An arginine sits on one helix of this target with another right beside it and a third a turn away, making a strongly positive patch. The target is a DUF4258 domain-containing protein from Rhodothermales, and the binder is an 81-residue minibinder built from four strands and a helix.

Target sequence: MTAARPTLTVDRVHYPKASGRYRMSKHAEQQMYARSLSGTEVRRGLRFGRVVFARGAAHFVLGRNEVDRYEAVRPGDNGLQLVVSALSDGTIVTLYRNREDLPRA

Starting binder: NKEEREETEYFPAIAEKEDGNLAEVSVMVSIEYDKKGNKTSVFVMVSIGDEVFIHARELPKMSEEDVKEVVKEAISDAINQ

In silico complex, binder last:
């Protein structure tokens, strides 16, 4: 029997910078709807985002460098930030897309 | 040069909790495809009341049954907390 609460389980093989089970806060869910963010963008952020630690949280950032570096990271992902409470067994606290300087095709 | 495809669907579902009461949940399913058209990941978010539950799976080639199983697991976990 798994834990009582469903979570996103990430592993070190596919997610080099995050591990364990992740939850989604209600606030983060509301931001996904408000900003038209998909679940697969969340996954790509956790997998390919560069990590910056600030204000007691980890920030997974997809920018132009990540779009250029990783085939799986899409041009529309540019500007994505996921704020998680921890790199291990964290909660996705919020997320947003900063649309400055998006690459053009 | 990257060829990408992603689908996101939202739908309500009615599920029966262990106590016998019915609950309406909101479900979001995001599916990612590779260049050959294979499903390679699924992300499911289920909202019930003030709580949000997520499930995901990655496989090189997911079937429709694999996707349905993830959705079913996500809904089941949300209603049986």
């Amino acid at each position: 029997m798994t834990a009582a609460r469903p979570t996103l389980t990430v592993d070190r093989v596919h997610y080099p910078k995050a591990s364990g089970r992740y939850r989604m806060s209600k606030h983060a869910e509301q931001q996904m709807y408000a900003r038209s963010l998909s679940g697969t963008e969340v996954r790509r952020g956790l997998r390919f985002g560069r990590v910056v630690f600030a204000r007691g949280a980890a920030h997974f950032v997809l920018g132009r460098n990540e779009v250029d570096r990783y085939e799986a990271v899409r041009p529309g992902d540019n500007g994505l930030q996921l704020v998680v409470s921890a790199l291990s067994d964290g909660t996705i606290v919020t997320l947003y897309r900063n649309r400055e300087d998006l690459p053009r095709a | 040069n990257k060829e990408e495809r992603e689908e996101t669907e939202y739908f309500p579902a009615i599920a029966e909790k262990e106590d016998g009461n019915l609950a309406e949940v909101s479900v979001m399913v995001s599916i990612e495809y590779d260049k050959k058209g294979n499903k390679t990941s699924v992300f499911v978010m289920v909202s019930i009341g003030d709580e949000v539950f997520i499930h995901a799976r990655e496989l090189p080639k997911m079937s429709e049954e694999d996707v349905k199983e993830v959705v079913k697991e996500a809904i089941s976990d949300a209603i049986n907390q």

All structures and outcomes here come from computation, with nothing measured in the lab. Each variant carries a few replacements in the binder and is compared with the parent, the best design up to that point. The starting binder has no reliably predicted way of sitting on the target.

K2Y+A78R ranks lower than the starting design. It puts an aromatic ring near the binder's N-terminus and a positive charge on its helix, but neither design docks convincingly, so contacts cannot explain the difference.

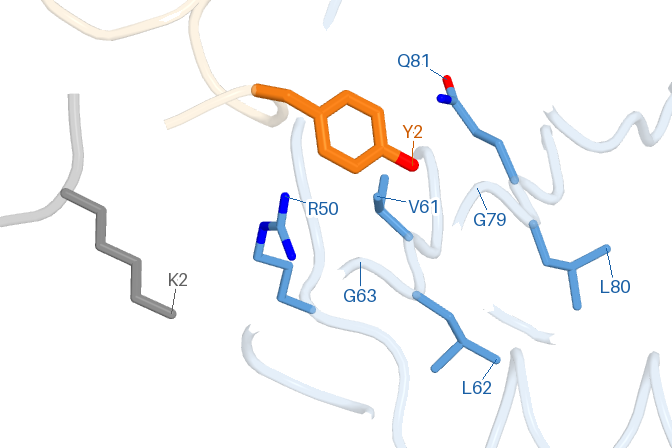
K2Y near target R50, V61 and L80, with the old binder overlaid on the new pose, the old side chain gray, the new one orange and target residues blue. The close-ups each come from a single predicted structure, whose polar contacts are dashed; the text counts only contacts that most of the models share.

With Y10N+S47G, predicted binding is weaker. The binder loses a ring from its first strand and a hydroxyl from its third, and its placement stays uncertain.

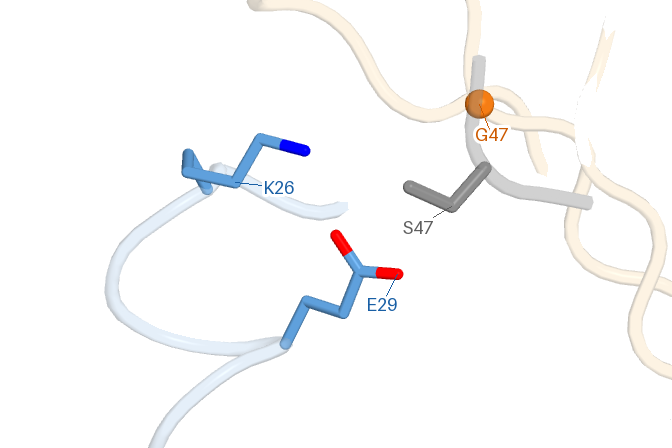
S47G beside target K26 and E29.

K2E+Y10M+I54V is expected to hurt. These replacements reverse a terminal charge and trim side chains on the first and fourth strands, again without yielding a dependable complex to interpret.

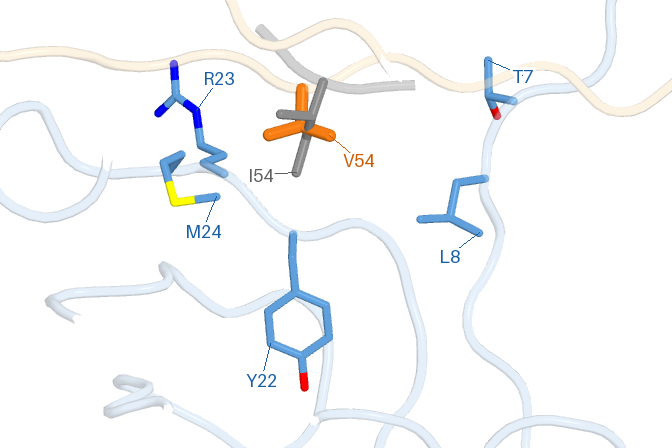
I54V with target Y22, R23 and M24.

E6K+Q81W ranks lower. A first-strand acid becomes a base and the C-terminus gains a bulky ring, but the binder remains unsettled. The starting design is still the parent.

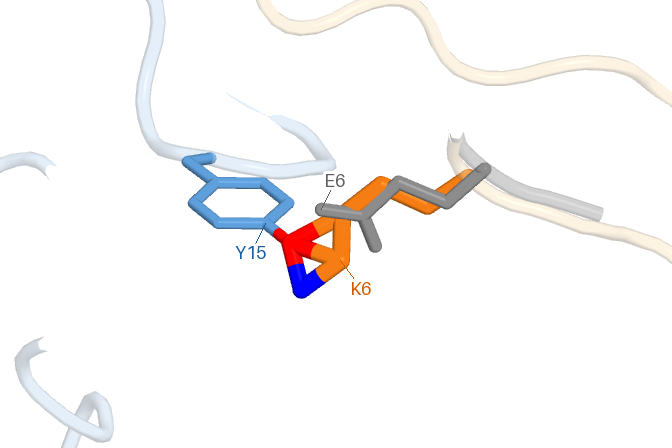
E6K near target Y15, with the old binder overlaid on the new pose.

Y10K+I48V ranks higher and becomes the parent. A credible pose now appears, with binder K10 lying against target Y33, as a lysine's long hydrocarbon stem can do on a ring. Binder V48 makes no lasting contact. Asparagine and methionine at position 10 came with no such gain, though every attempt includes other replacements, so the lysine cannot take sole credit.

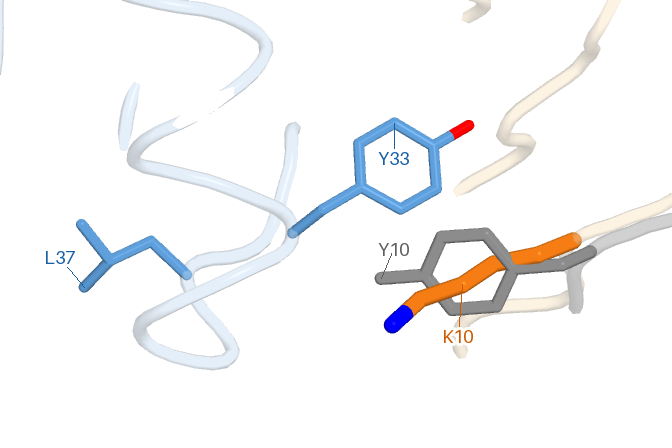
Y10K with target Y33 and L37.

For G37D+H55L+A56T, predicted binding is stronger, and all three are kept. The binder's H55 and A56, on its fourth strand, only grazed target residues P6 to L8. Now the pose shifts: L55 rests on target R21, and T56 hydrogen-bonds to target G20, backbone to backbone. This suggests a better pairing of binder and target strands. Binder D37, in a loop, has no steady partner.

Elsewhere, binder E51 gains a salt bridge to target R23, and binder K36 takes over from K35 in pairing with target E71. Binder E6 loses a hydrogen bond to target S38 but escapes the like charge of target E41.

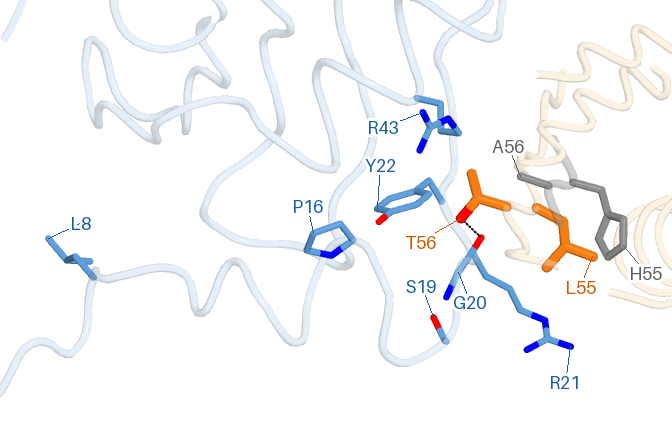
H55L+A56T with target S19, G20, R21 and Y22.

S41G+V42I+M45L, all on the third strand, is expected to help and gives the next parent. The contacts do little to explain why. Binder M45 lay against target M24, E29, M32 and Y33, whereas L45 keeps only E29. Position 41 loosens its contact with target R43, which I42 just brushes. Binder E6 regains its hydrogen bond to target S38 while losing a salt bridge to target R44. The benefit might lie in how the binder's own sheet packs.

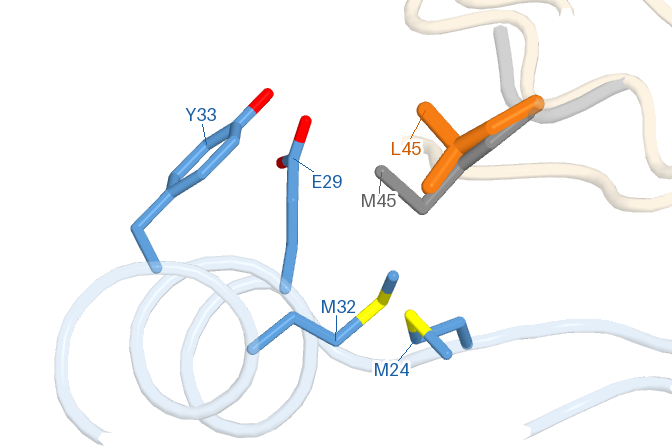
M45L with target M24, E29, M32 and Y33.

V52W+L55V ranks far lower. In the parent, V52 pairs its backbone with target M24 and fits against M24 and K26, while L55 covers target R21. The variant has no trustworthy pose. Tryptophan may be too large for this spot, although the shorter side chain at 55 could contribute.

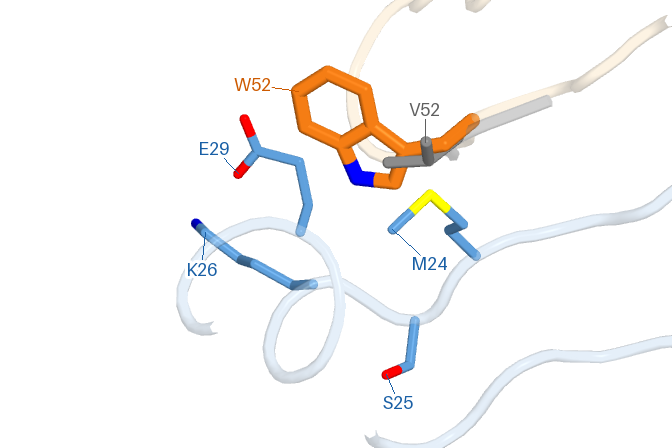
V52W with target M24, K26 and E29.

Predicted binding is much weaker with E3R+S30A+I31A, and the docking becomes unreliable. On the second strand, binder S30 sat against target G39 and I31 lightly touched target T40, while E3 had no regular partner. Removing a hydroxyl, shrinking a hydrophobic residue and adding positive charge opposite an arginine-rich surface are all plausible costs.

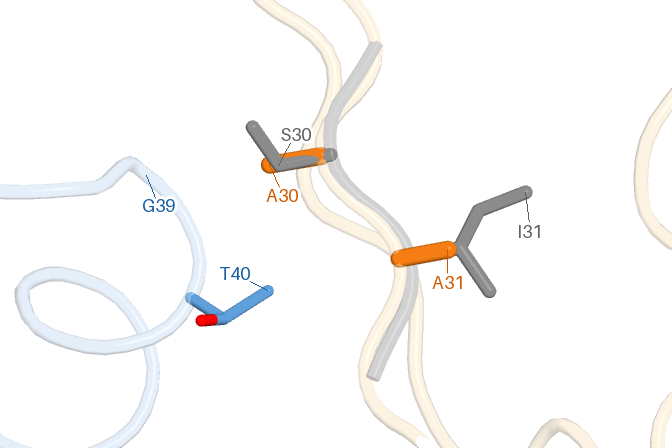
S30A+I31A near target G39 and T40, with the variant overlaid on the parent's pose.

R5Y+V52Y ranks lower. Binder Y52 keeps the valine's backbone pairing and packing, and also reaches target E29. Binder Y5 and Y33 form backbone hydrogen bonds with target R74, which R5 had only skimmed. In exchange, binder E4 and E6 lose their hydrogen bond and salt bridge, respectively, to R74, and binder S47 loses its hydrogen bond to target K26. The new rings seem to cost more in nearby polar contacts than they return.

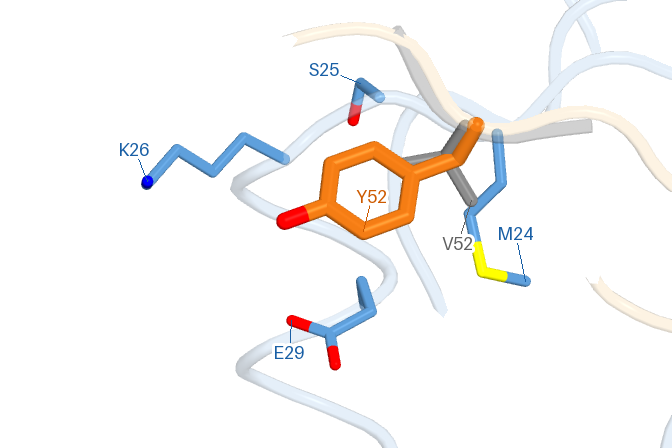
V52Y with target M24, K26 and E29.

R5L+F43Y+T56S is expected to hurt badly. The parent's F43 nestles among target M32, G39, V42 and R43, and its T56 bonds to target G20 while leaning on R43. Its R5 is peripheral. No convincing complex survives, perhaps because tyrosine pushes a hydroxyl into a largely nonpolar pocket, or because serine lacks threonine's methyl group.

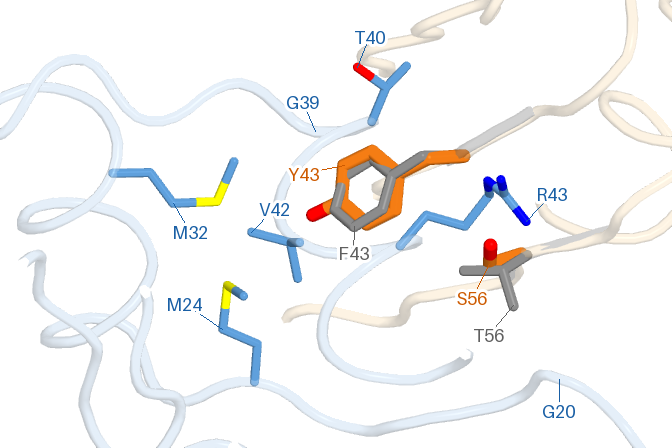
F43Y+T56S with target G20, M32, V42 and R43, with the variant overlaid on the parent's pose.

L55T+R57A leaves predicted binding about the same, so the parent stays. Binder T55 only grazes target G20 and R21, where leucine packed on R21. Binder R57 had hydrogen-bonded to the backbone of target S19 but stood close to the like charge of R21, and A57 touches target Y15 instead. Relief from that repulsion may offset the losses, which include binder F43's contact with target R43 and binder Q81's hydrogen bond to target R23.

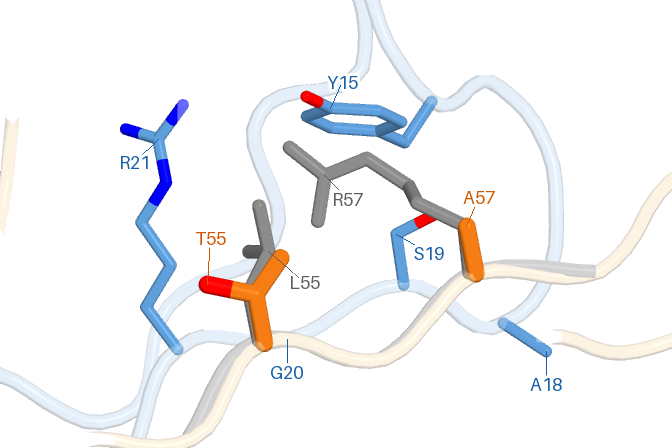
L55T+R57A with target Y15, S19, G20 and R21, with the old binder overlaid on the new pose.

S30D+L59A ranks higher and is carried forward. Where serine simply rested against target G39, binder D30 packs on both G39 and T40 and hydrogen-bonds to their backbone. These residues begin a helix, where free backbone NH groups suit a carboxylate. Position 59 has no steady target contact before or after, so the aspartate is the likelier source of the gain. It comes despite the loss of binder E4's backbone hydrogen bond to target R74.

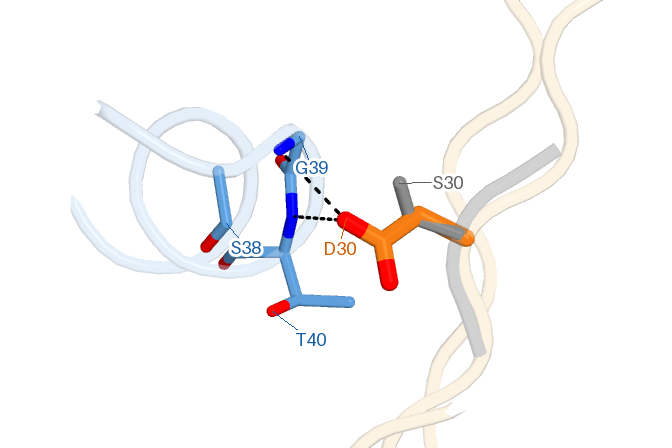
S30D with target S38, G39 and T40.

F43Y+E73K makes predicted binding far weaker, with no dependable pose. Tyrosine again replaces the ring that sits among target M32, G39, V42 and R43, which adds to the suspicion that its hydroxyl fits poorly. However, E73 on the binder's helix formed a salt bridge with target R21, and lysine could turn that attraction into repulsion.

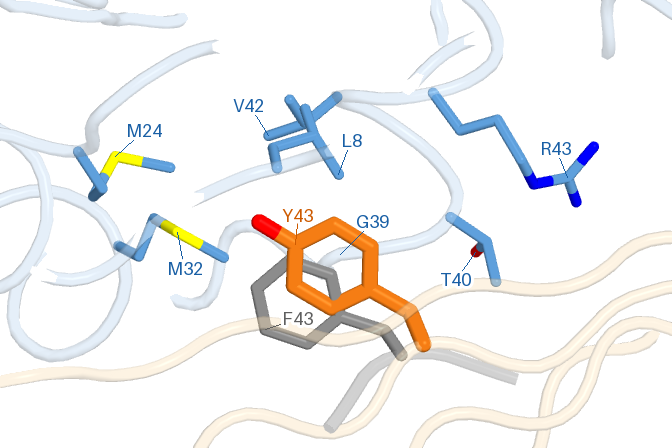
F43Y with target M32, G39, V42 and R43.

F53Q+L55F is expected to hurt. Binder F53 lay against target R23, but glutamine makes only glancing contact with target Y22, R23 and M24. Binder F55 still packs on target R21, and binder E6 picks up target T40. The salt bridge from binder E51 to R23 disappears, so the ring at 53 may have helped hold that arginine in place.

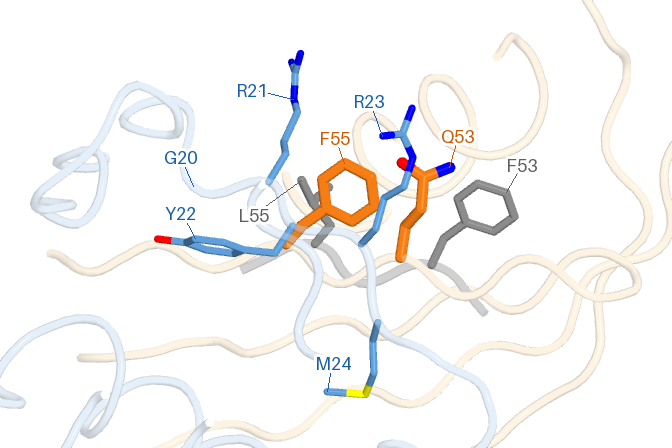
F53Q+L55F with target R21, Y22 and R23.

V52W+R57S ranks much lower, and the binder's position can no longer be predicted with confidence. The parent's R57 bonded to target S19, but alanine was tolerated there alongside L55T. That points toward the tryptophan, which has now accompanied two failures to dock and probably crowds target M24 and K26.

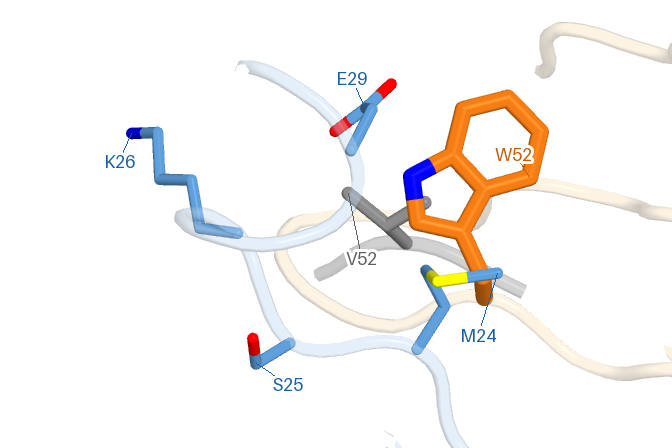
V52W with target M24, S25 and K26.

With D30T+D50E+E58Q, predicted binding is far weaker and the pose is lost. Threonine lacks the charge that binder D30 presented to the backbone of target G39 and T40, and glutamine cannot reproduce binder E58's salt bridges to target R43 and R47. Binder D50 only brushed target K26, so the two lost charges are the more likely causes.

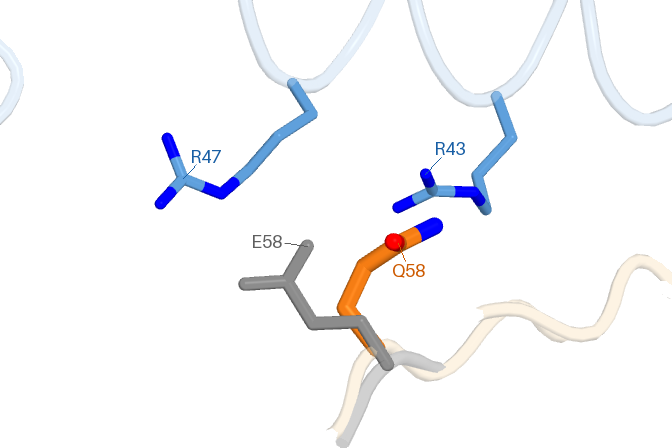
E58Q near target R43 and R47, with the variant overlaid on the parent's pose.

The best design overall combines Y10K, S30D, G37D, S41G, V42I, M45L, I48V, H55L, A56T and L59A. It ranks far higher than the start and has a confidently predicted interface.

Final binder: NKEEREETEKFPAIAEKEDGNLAEVSVMVDIEYDKKDNKTGIFVLVSVGDEVFILTREAPKMSEEDVKEVVKEAISDAINQ

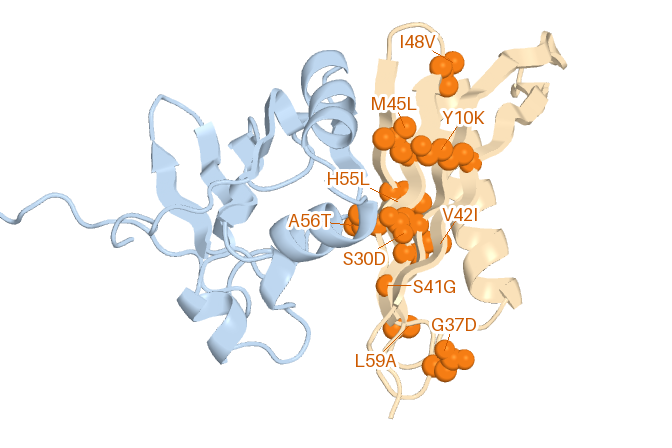
The whole final complex, with the target pale blue, the binder pale orange and side chains that differ from the start as orange spheres.

Against this target, the predictions favor a paired strand surrounded by acids. Binder V52, I54 and T56 hydrogen-bond through their backbones to target M24, Y22 and G20. Position 52 appears to need a compact hydrophobic side chain, while F53 and L55 lie against target R23 and R21. On the neighboring strand, plain phenylalanine suits position 43, among target M32, G39, V42 and R43.

Around that core, binder D30 meets the start of the target helix at G39 and T40. Binder E32 and E58 address the arginine patch of R43, R44 and R47, while binder E4 and E6 reach target R74, E51 pairs with target R23, and E73 and D77 pair with target R21. Because replacements always came in groups, these individual roles remain inferences. On balance, the predictions argue against large rings at 52, tyrosine at 43, giving up the ring at 53, and neutralizing or reversing the acids that face the target's arginines and helix tip.